A nanobody against a Frisingicoccus response regulator

Our starting design is a nanobody that lays its CDR2 against a helix of the target, a response regulator from Frisingicoccus sp., while its framework and CDR3 reach neighbouring loops. All structures and binding effects here are predicted, and none should be taken as an experimental finding.

The target: MKILHLEDDVFKRKKIERILCSAGADHSVWVKNLEDGIICIEEAQNKSEPYDLIISDMYYPLKDGGRETEAGTMLLSILKDKGIDTPVIICSSARLRIPEAYECLWYSENSNWDRQLESLLRKIQEK

The starting nanobody: QVQLQESGGGLVQPGGSLRLSCAASGTNIKDSFMGWYRQAPGKERELVASIMYNGAAAYAESVEGRFTISRDNVKNTLYLQMNSLKPEDTAMYYCRDADTDSWGQGTQVTVSS

Predicted complex (target, then binder):
């Protein structure tokens, strides 16, 4: 399973990476900003090797060195315009509902976001 | 220069409705990433709803199913329809153009219990 992860927090990235590894994801790419994420998505599409899943935070920079903004919604808008159907999981410390997302996970010590992510990975692999 | 002017706030009873308006000038909202944020006393400003030019939208879970973000591209106006209002919705509501990081001055919504 080929996974792209958009996340600017190194500790959160490492926690998610461990879950991906334990679930047998054999290829994951991490980027810290939206611009780099879009480049990765386009390159994968051009090579006919599209990502199977995108995991994104809600708030992170558009460009390297920029301030955090609502990049998760921008990502979903861009994918919609490009006709890219790759499932997107928004994993955020904010509790959100996003119609265009495949699923929203509440990243919190008080939630089972990690077990929920594992379950979603299995569902996406079966499709 | 982008200017955003909110209106439509006020005092309403629990279960009531309000429609907030944000008139924009100096930008075309049809091409913009627009949003509503709110700030209650003693709390941080939080996202309520946002909408991209192509209709991609996000909502705070606490308002999902009760609030609807929309816009009128002819009037260059952003809306927030607020139904089934609760005392917890009491806050100053702000319109934002995320592309220019522009904010309105806010409109107060008060839901009395």
């Amino acid at each position: 399973m080929k996974i792209l992860h958009l996340e600017d927090d190194v500790f959160k990235r490492k926690k998610i990476e461990r879950i991906l590894c334990s679930a047998g994801a054999d290829h994951s790419v991490w980027v810290k900003n939206l611009e780099d994420g879009i480049i990765c998505i386009e390159e994968a599409q051009n090579k006919s090797e599209p990502y199977d899943l995108i995991i994104s935070d809600m708030y992170y920079p558009l460009k390297d060195g920029g301030r955090e903004t609502e990049a998760g919604t921008m990502l979903l808008s861009i994918l919609k315009d490009k006709g890219i159907d790759t499932p997107v999981i928004i994993c955020s410390s904010a509790r959100l509902r996003i119609p265009e997302a495949y699923e929203c996970l509440w990243y919190s010590e008080n939630s089972n976001w990690d077990r929920q992510l594992e379950s979603l990975l299995r569902k996406i692999q079966e499709k | 220069q982008v200017q955003l002017q909110e209106s439509g706030g006020g005092l309403v009873q629990p279960g009531g409705s309000l429609r907030l308006s944000c008139a924009a000038s100096g930008t075309n909202i049809k091409d913009s990433f627009m949003g509503w944020y709110r700030q209650a006393p003693g709390k941080e400003r939080e996202l309520v709803a946002s909408i991209m030019y192509n209709g991609a939208a996000a909502y705070a879970e606490s308002v999902e199913g009760r609030f609807t973000i929309s816009r009128d591209n002819v009037k260059n106006t952003l809306y927030l329809q607020m139904n089934s209002l609760k005392p917890e919705d009491t806050a100053m509501y702000y319109c934002r153009d995320a592309d220019t990081d522009s904010w309105g001055q806010g409109t107060q919504v008060t839901v009395s219990s």

Numbering runs sequentially along each chain rather than following an antibody scheme. The target's helix presents Thr73, Met74, Ser77, Lys80 and Asp81, and its loops supply Arg67, Glu70 and the stretch from Arg95 to Glu100. The binder's framework Glu61 forms salt bridges with target Arg95 and Arg97. Each mutant is compared with the parent, meaning the best design so far.

We begin in CDR2 with S50R, Y53F and A56D. The binder's Ser50 and Tyr53 hydrogen-bond to target Glu70 and Asp81 respectively, and its Ala56 rests on target Ser77. This mutant is thought to be far less able to bind. No reliable pose emerges; lost hydrogen bonds and added charges could both contribute.

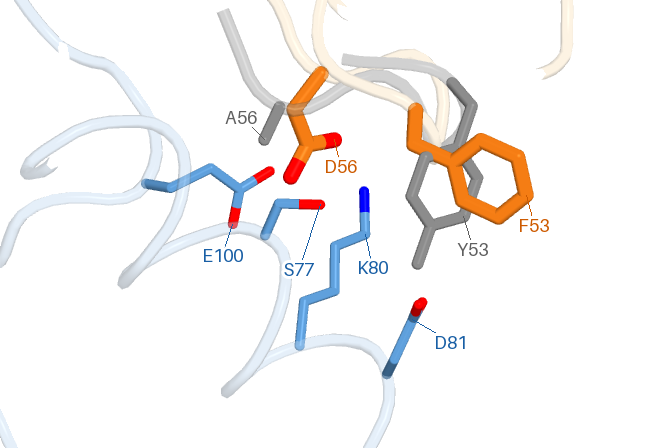
Y53F and A56D overlaid on the parent's pose, with old side chains gray, new ones orange, and target Ser77, Lys80, Asp81 and Glu100 blue. In every panel, a dashed line is a polar contact in that particular model; the text follows the consensus of the predictions, so the two can differ.

F33N replaces a CDR1 ring that lies against target Glu70, Thr73 and Met74. Relative to the parent, it probably binds far better, and we keep it. The asparagine touches only Met74, while the backbone of binder Ala98 gains a hydrogen bond to target Arg67. CDR3 may settle more closely, though the contacts hardly explain so large a gain.

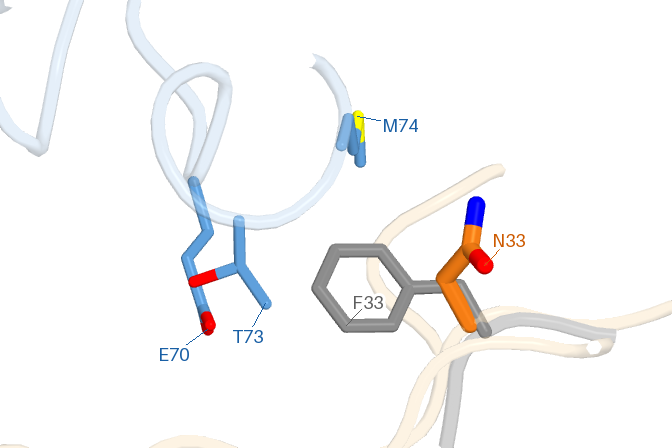
F33N beside target Glu70, Thr73 and Met74.

Next come N33F, A56V and A57K. The binder's Asn33 touches target Met74, its Ala56 meets Ser77, and its Ala57 grazes Thr73, Ile98 and Pro99. Predicted binding is enhanced, and this becomes the parent. Phe33 recovers its contacts, Lys57 stays peripheral, and binder Tyr37 hydrogen-bonds to target Glu70. Val56 reaches target Leu76, Ser77, Lys80 and Glu100, so fuller packing is a plausible reason, although the valine is not tested alone.

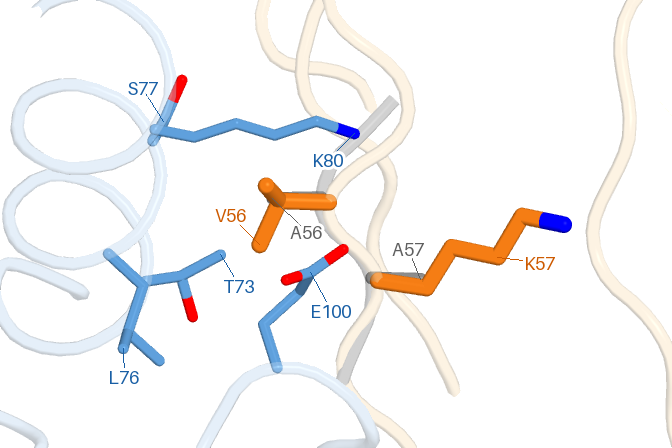
A56V and A57K with target Thr73, Leu76, Ser77, Lys80 and Glu100.

F33N, V56E and Y59L change that ring and that valine, along with binder Tyr59, whose backbone pairs with target Arg97. Predicted affinity worsens sharply. The backbone pairing survives, and Glu56 forms a salt bridge with target Lys80, but it leaves Leu76 and sits near the target's Glu100. Repulsion and poorer packing may outweigh the new bridge.

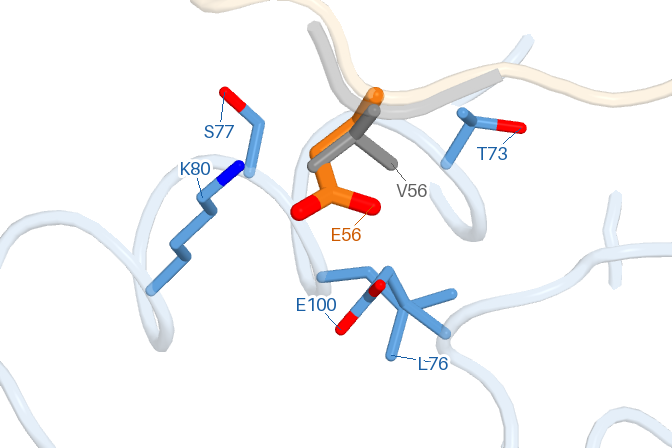
V56E with target Leu76, Ser77, Lys80 and Glu100.

A58N alters an alanine that nestles against the target's Ile98. The replacement is thought to leave the binder much less able to bind. With no convincing pose to inspect, we can only infer that a larger, polar side chain fits this hydrophobic contact poorly.

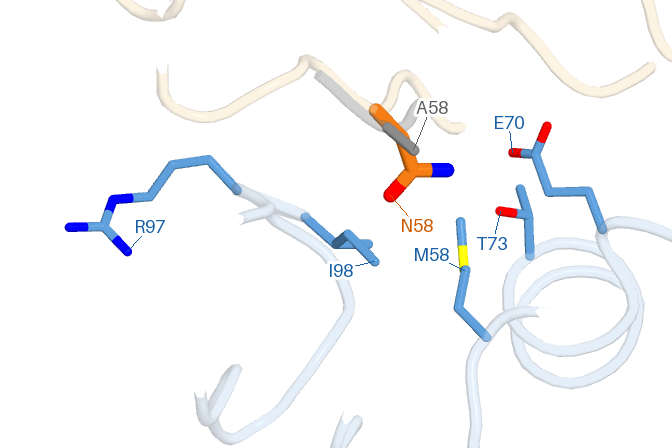
A58N overlaid on the parent's pose, near target Thr73, Arg97 and Ile98.

Now consider F33D, Y53A and N54R. The binder's Phe33 covers target Glu70, Thr73 and Met74, its Tyr53 bonds to Asp81, and its Asn54 hydrogen-bonds to Ser77, Lys80 and Asp81. This mutant probably binds far worse than the parent. Asp33 only brushes the target and Ala53 has no lasting contact. Arg54 makes a salt bridge to target Asp81, apparently too little to repay the lost packing and hydrogen bonds.

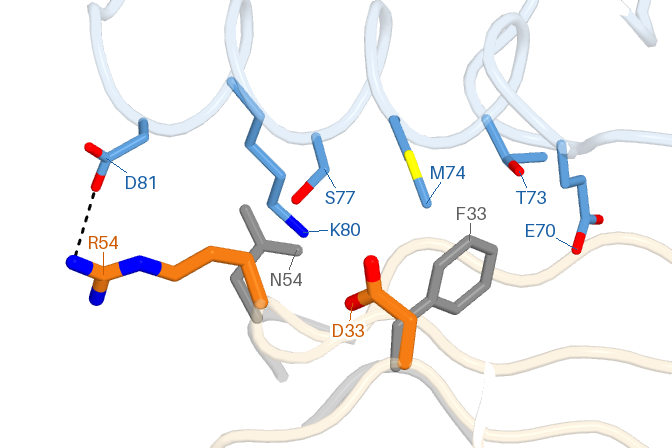
N54R and F33D with target Glu70, Met74, Ser77 and Asp81.

Y53G, N54L and A58R replace the binder's hydrogen-bonding partners for target Asp81 and the alanine against target Ile98. Modelled binding is greatly reduced, and the pose is uncertain. Neither glycine nor leucine offers side-chain hydrogen bonds, and arginine may crowd position 58.

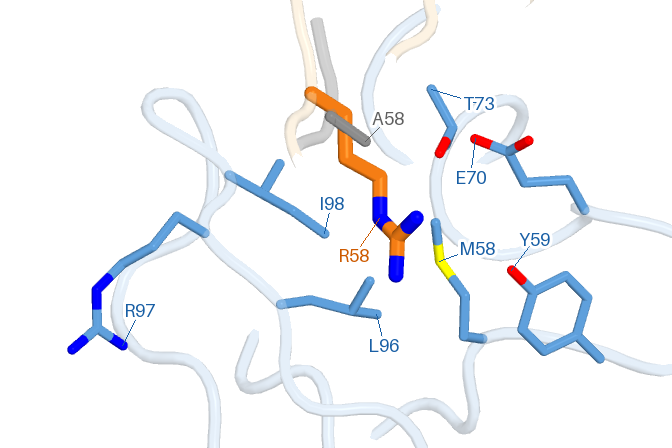
A58R overlaid on the parent's pose, near target Glu70, Thr73, Arg97 and Ile98.

V56D on its own changes the valine lying among target Leu76, Ser77, Lys80 and Glu100. Expected affinity falls steeply, and no dependable pose is found. Every mutant with an acid here has fared badly, suggesting that negative charge beside the target's Leu76 and Glu100 is costly.

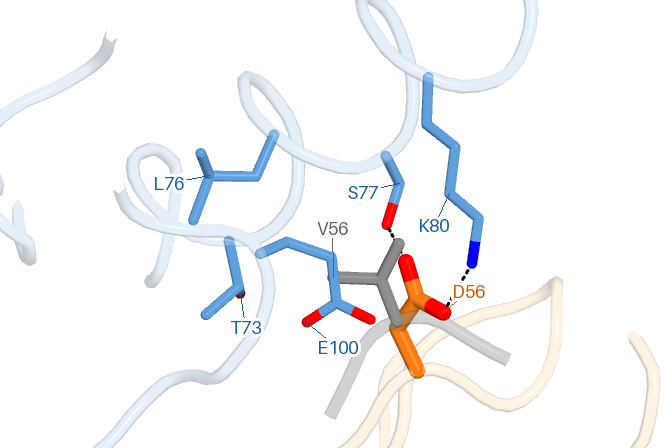
V56D with target Leu76, Ser77, Lys80 and Glu100.

We turn to M52F, Y53M and R96K. The binder's Met52 lies on target Met74 and Ser77, its Tyr53 bonds to Asp81, and its Arg96 is near the like-charged Arg67. The mutant is thought to be far less able to bind. Phe52 keeps only Ser77, Met53 loses contact, and Lys96 still faces the same positive charge. Binder Asn54 also sheds hydrogen bonds, so the loop may sit less well on the helix.

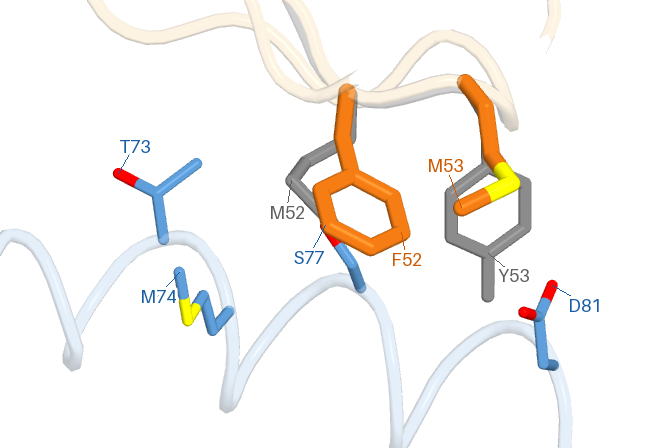
M52F and Y53M with target Met74, Ser77 and Asp81.

F33V, M52Y and Y53R replace side chains that line the target's helix from Thr73 to Asp81. Compared with the parent, this probably binds much worse. The pose shifts: Val33 scarcely touches, Tyr52 meets target Glu70 and Thr73, and Arg53 pairs with Glu70. Binder Tyr37 and Ser50 lose their bonds to that glutamate, so the new salt bridge seems to come at the expense of the original fit.

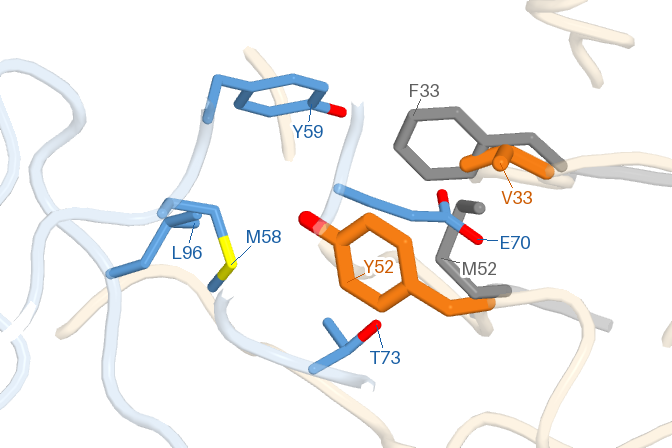
M52Y and F33V with target Glu70, Thr73 and Leu96, the old binder overlaid on the new pose.

D101E lengthens the CDR3 acid that forms a salt bridge with target Arg67. Predicted binding is essentially unaltered, and the parent stays. Glutamate keeps the bridge and rests against the arginine, whose flexibility probably accommodates either length.

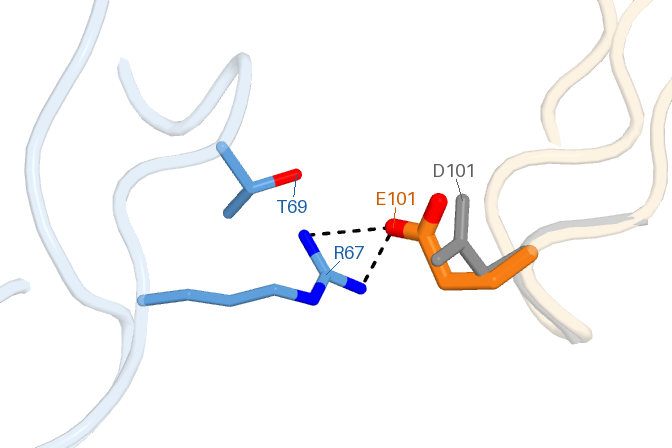
D101E with target Arg67 and Thr69.

S50R, R96Y and D101S change the serine bonded to target Glu70 and the charged binder residues near target Arg67. Computed affinity worsens greatly. Arg50 forms a salt bridge with Glu70, but Tyr96 and Ser101 make no stable contact, and binder Phe33 leaves target Glu70 and Thr73. Crowding by the arginine and loss of the CDR3 contact could both matter.

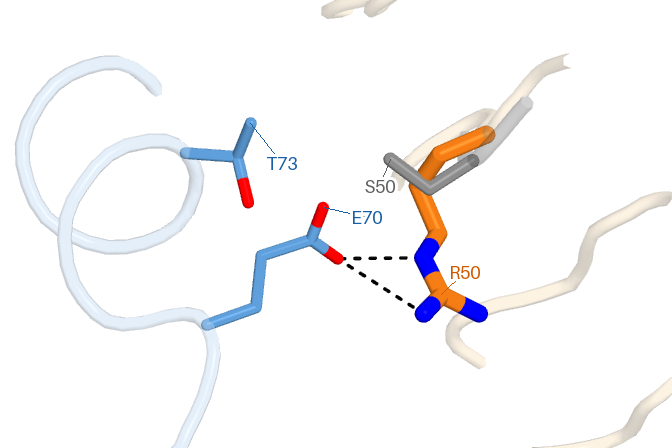
S50R with target Glu70 and Thr73.

S50T, Y53F and N54S alter the binder's hydrogen-bonding partners for target Glu70, Ser77, Lys80 and Asp81. These replacements are thought to leave it far less able to bind. Thr50 only skims Glu70, Phe53 rests on Ser77, and Ser54 holds Ser77 and Lys80. Neither Phe53 nor Ser54 bonds to the target's Asp81, a likely cost of these modest-looking changes.

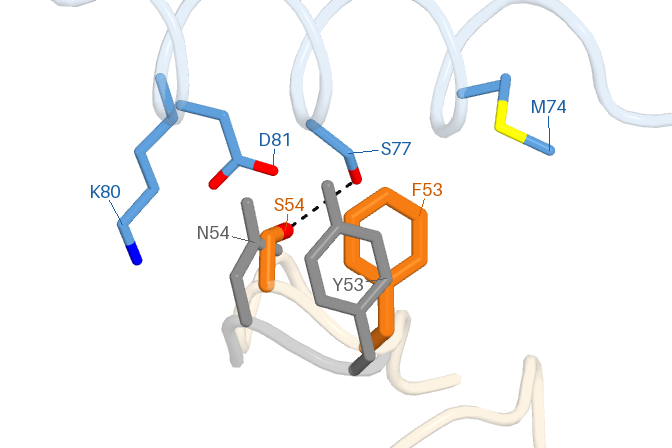
N54S and Y53F with target Met74, Ser77, Lys80 and Asp81.

S50K, Y53V and D101Q replace residues that engage target Glu70, Asp81 and Arg67, respectively. Relative to the parent, binding is probably far weaker. No trustworthy pose results; as with arginine, a long side chain at binder position 50 may lack room, though the causes cannot be separated.

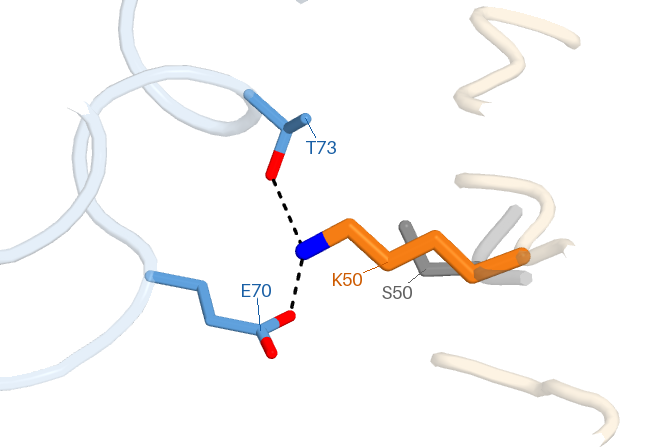
S50K with target Glu70 and Thr73.

F33N, S50A and M52L change the binder's cluster over target Glu70, Thr73, Met74 and Ser77. Modelled binding is about the same, so we keep the parent. Asn33 and Ala50 make only glancing contact, Leu52 sits on target Thr73 and Met74, and binder Arg96 gains a salt bridge to Glu70. That bridge may make up for the serine's lost hydrogen bond.

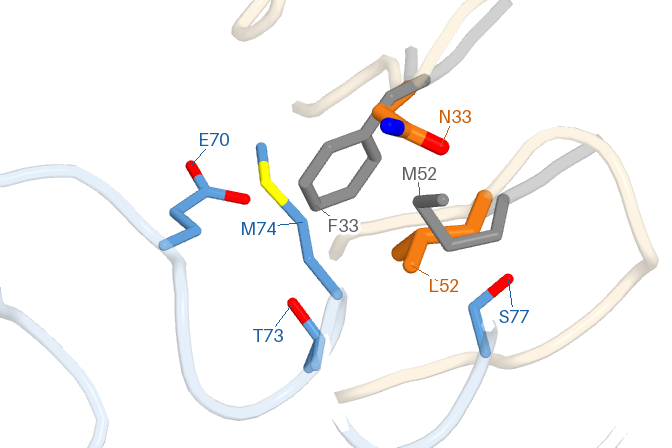
M52L and F33N with target Glu70, Thr73, Met74 and Ser77.

Y53H, G55N and A98I change the tyrosine bonded to target Asp81, plus binder Gly55 and Ala98, which have no persistent contacts. Predicted affinity improves, and this mutant becomes the parent. His53 preserves the bond to Asp81, Asn55 stays clear of the target, and the backbone of binder Ile98 hydrogen-bonds to target Arg67, although binder Tyr37 lets go of Glu70. A similar backbone bond accompanied the gain from F33N and may help here, but no replacement can be singled out.

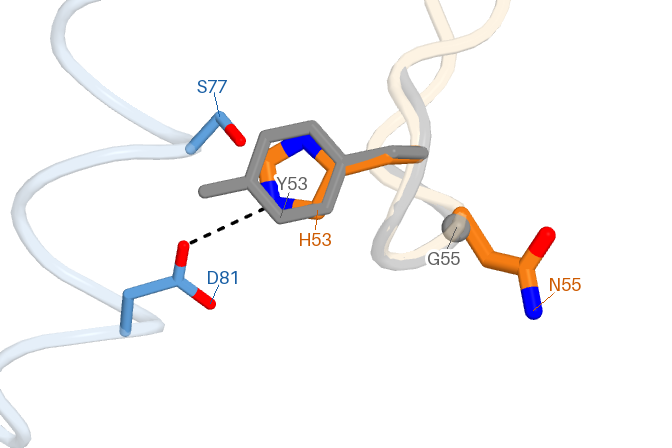
Y53H and G55N with target Ser77 and Asp81.

N55R, Y59R and D101N change the non-contacting asparagine, the tyrosine whose backbone pairs with target Arg97, and the aspartate now resting on target Arg67. The mutant is thought to be much less able to bind. Arg59 and Asn101 keep their predecessors' contacts, while Arg55 bridges to target Glu100 but approaches the positive Lys80. Binder Met52 loses its hold on the helix, which, with that repulsion, may explain the drop.

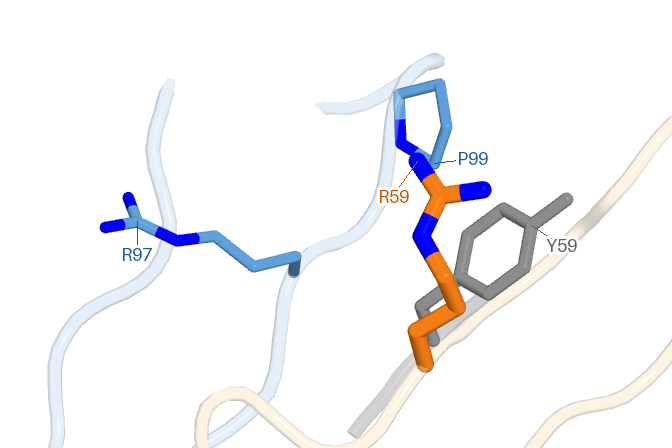
Y59R with target Arg97 and Pro99.

The best design overall therefore carries Y53H, G55N, A56V, A57K and A98I. Its interface is modelled with confidence, and it is predicted to bind far better than the start.

Its sequence: QVQLQESGGGLVQPGGSLRLSCAASGTNIKDSFMGWYRQAPGKERELVASIMHNNVKAYAESVEGRFTISRDNVKNTLYLQMNSLKPEDTAMYYCRDIDTDSWGQGTQVTVSS

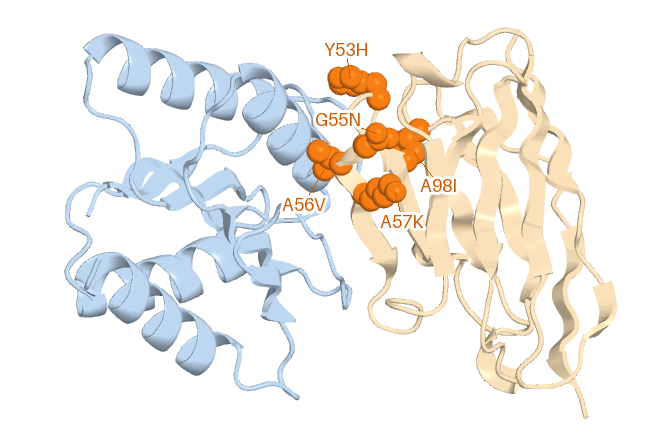
The final complex, with the target pale blue, the binder pale orange, and side chains that differ from the start as orange spheres.

So what does this target want? Along its helix, the predictions favor histidine or tyrosine at binder position 53 and asparagine at 54, both bonding to target Asp81. They favor methionine, or perhaps leucine, at 52, a compact hydrophobic residue such as valine at 56, and alanine at 58 against the target's Ile98. Position 50 does best small, while 33 can take phenylalanine or asparagine, depending on its neighbours.

At the target's loops, the favored designs keep binder Glu61 against Arg95 and Arg97, the backbone of binder Tyr59 paired with Arg97, and either acid at 101 beside Arg67. The predictions argue against acids at 56 and larger polar residues at 58 and, on the evidence of combined replacements only, against long basic side chains at 50 and aromatic rings at 52. A new salt bridge is not expected to repay disturbed packing or lost hydrogen bonds to the target's Asp81.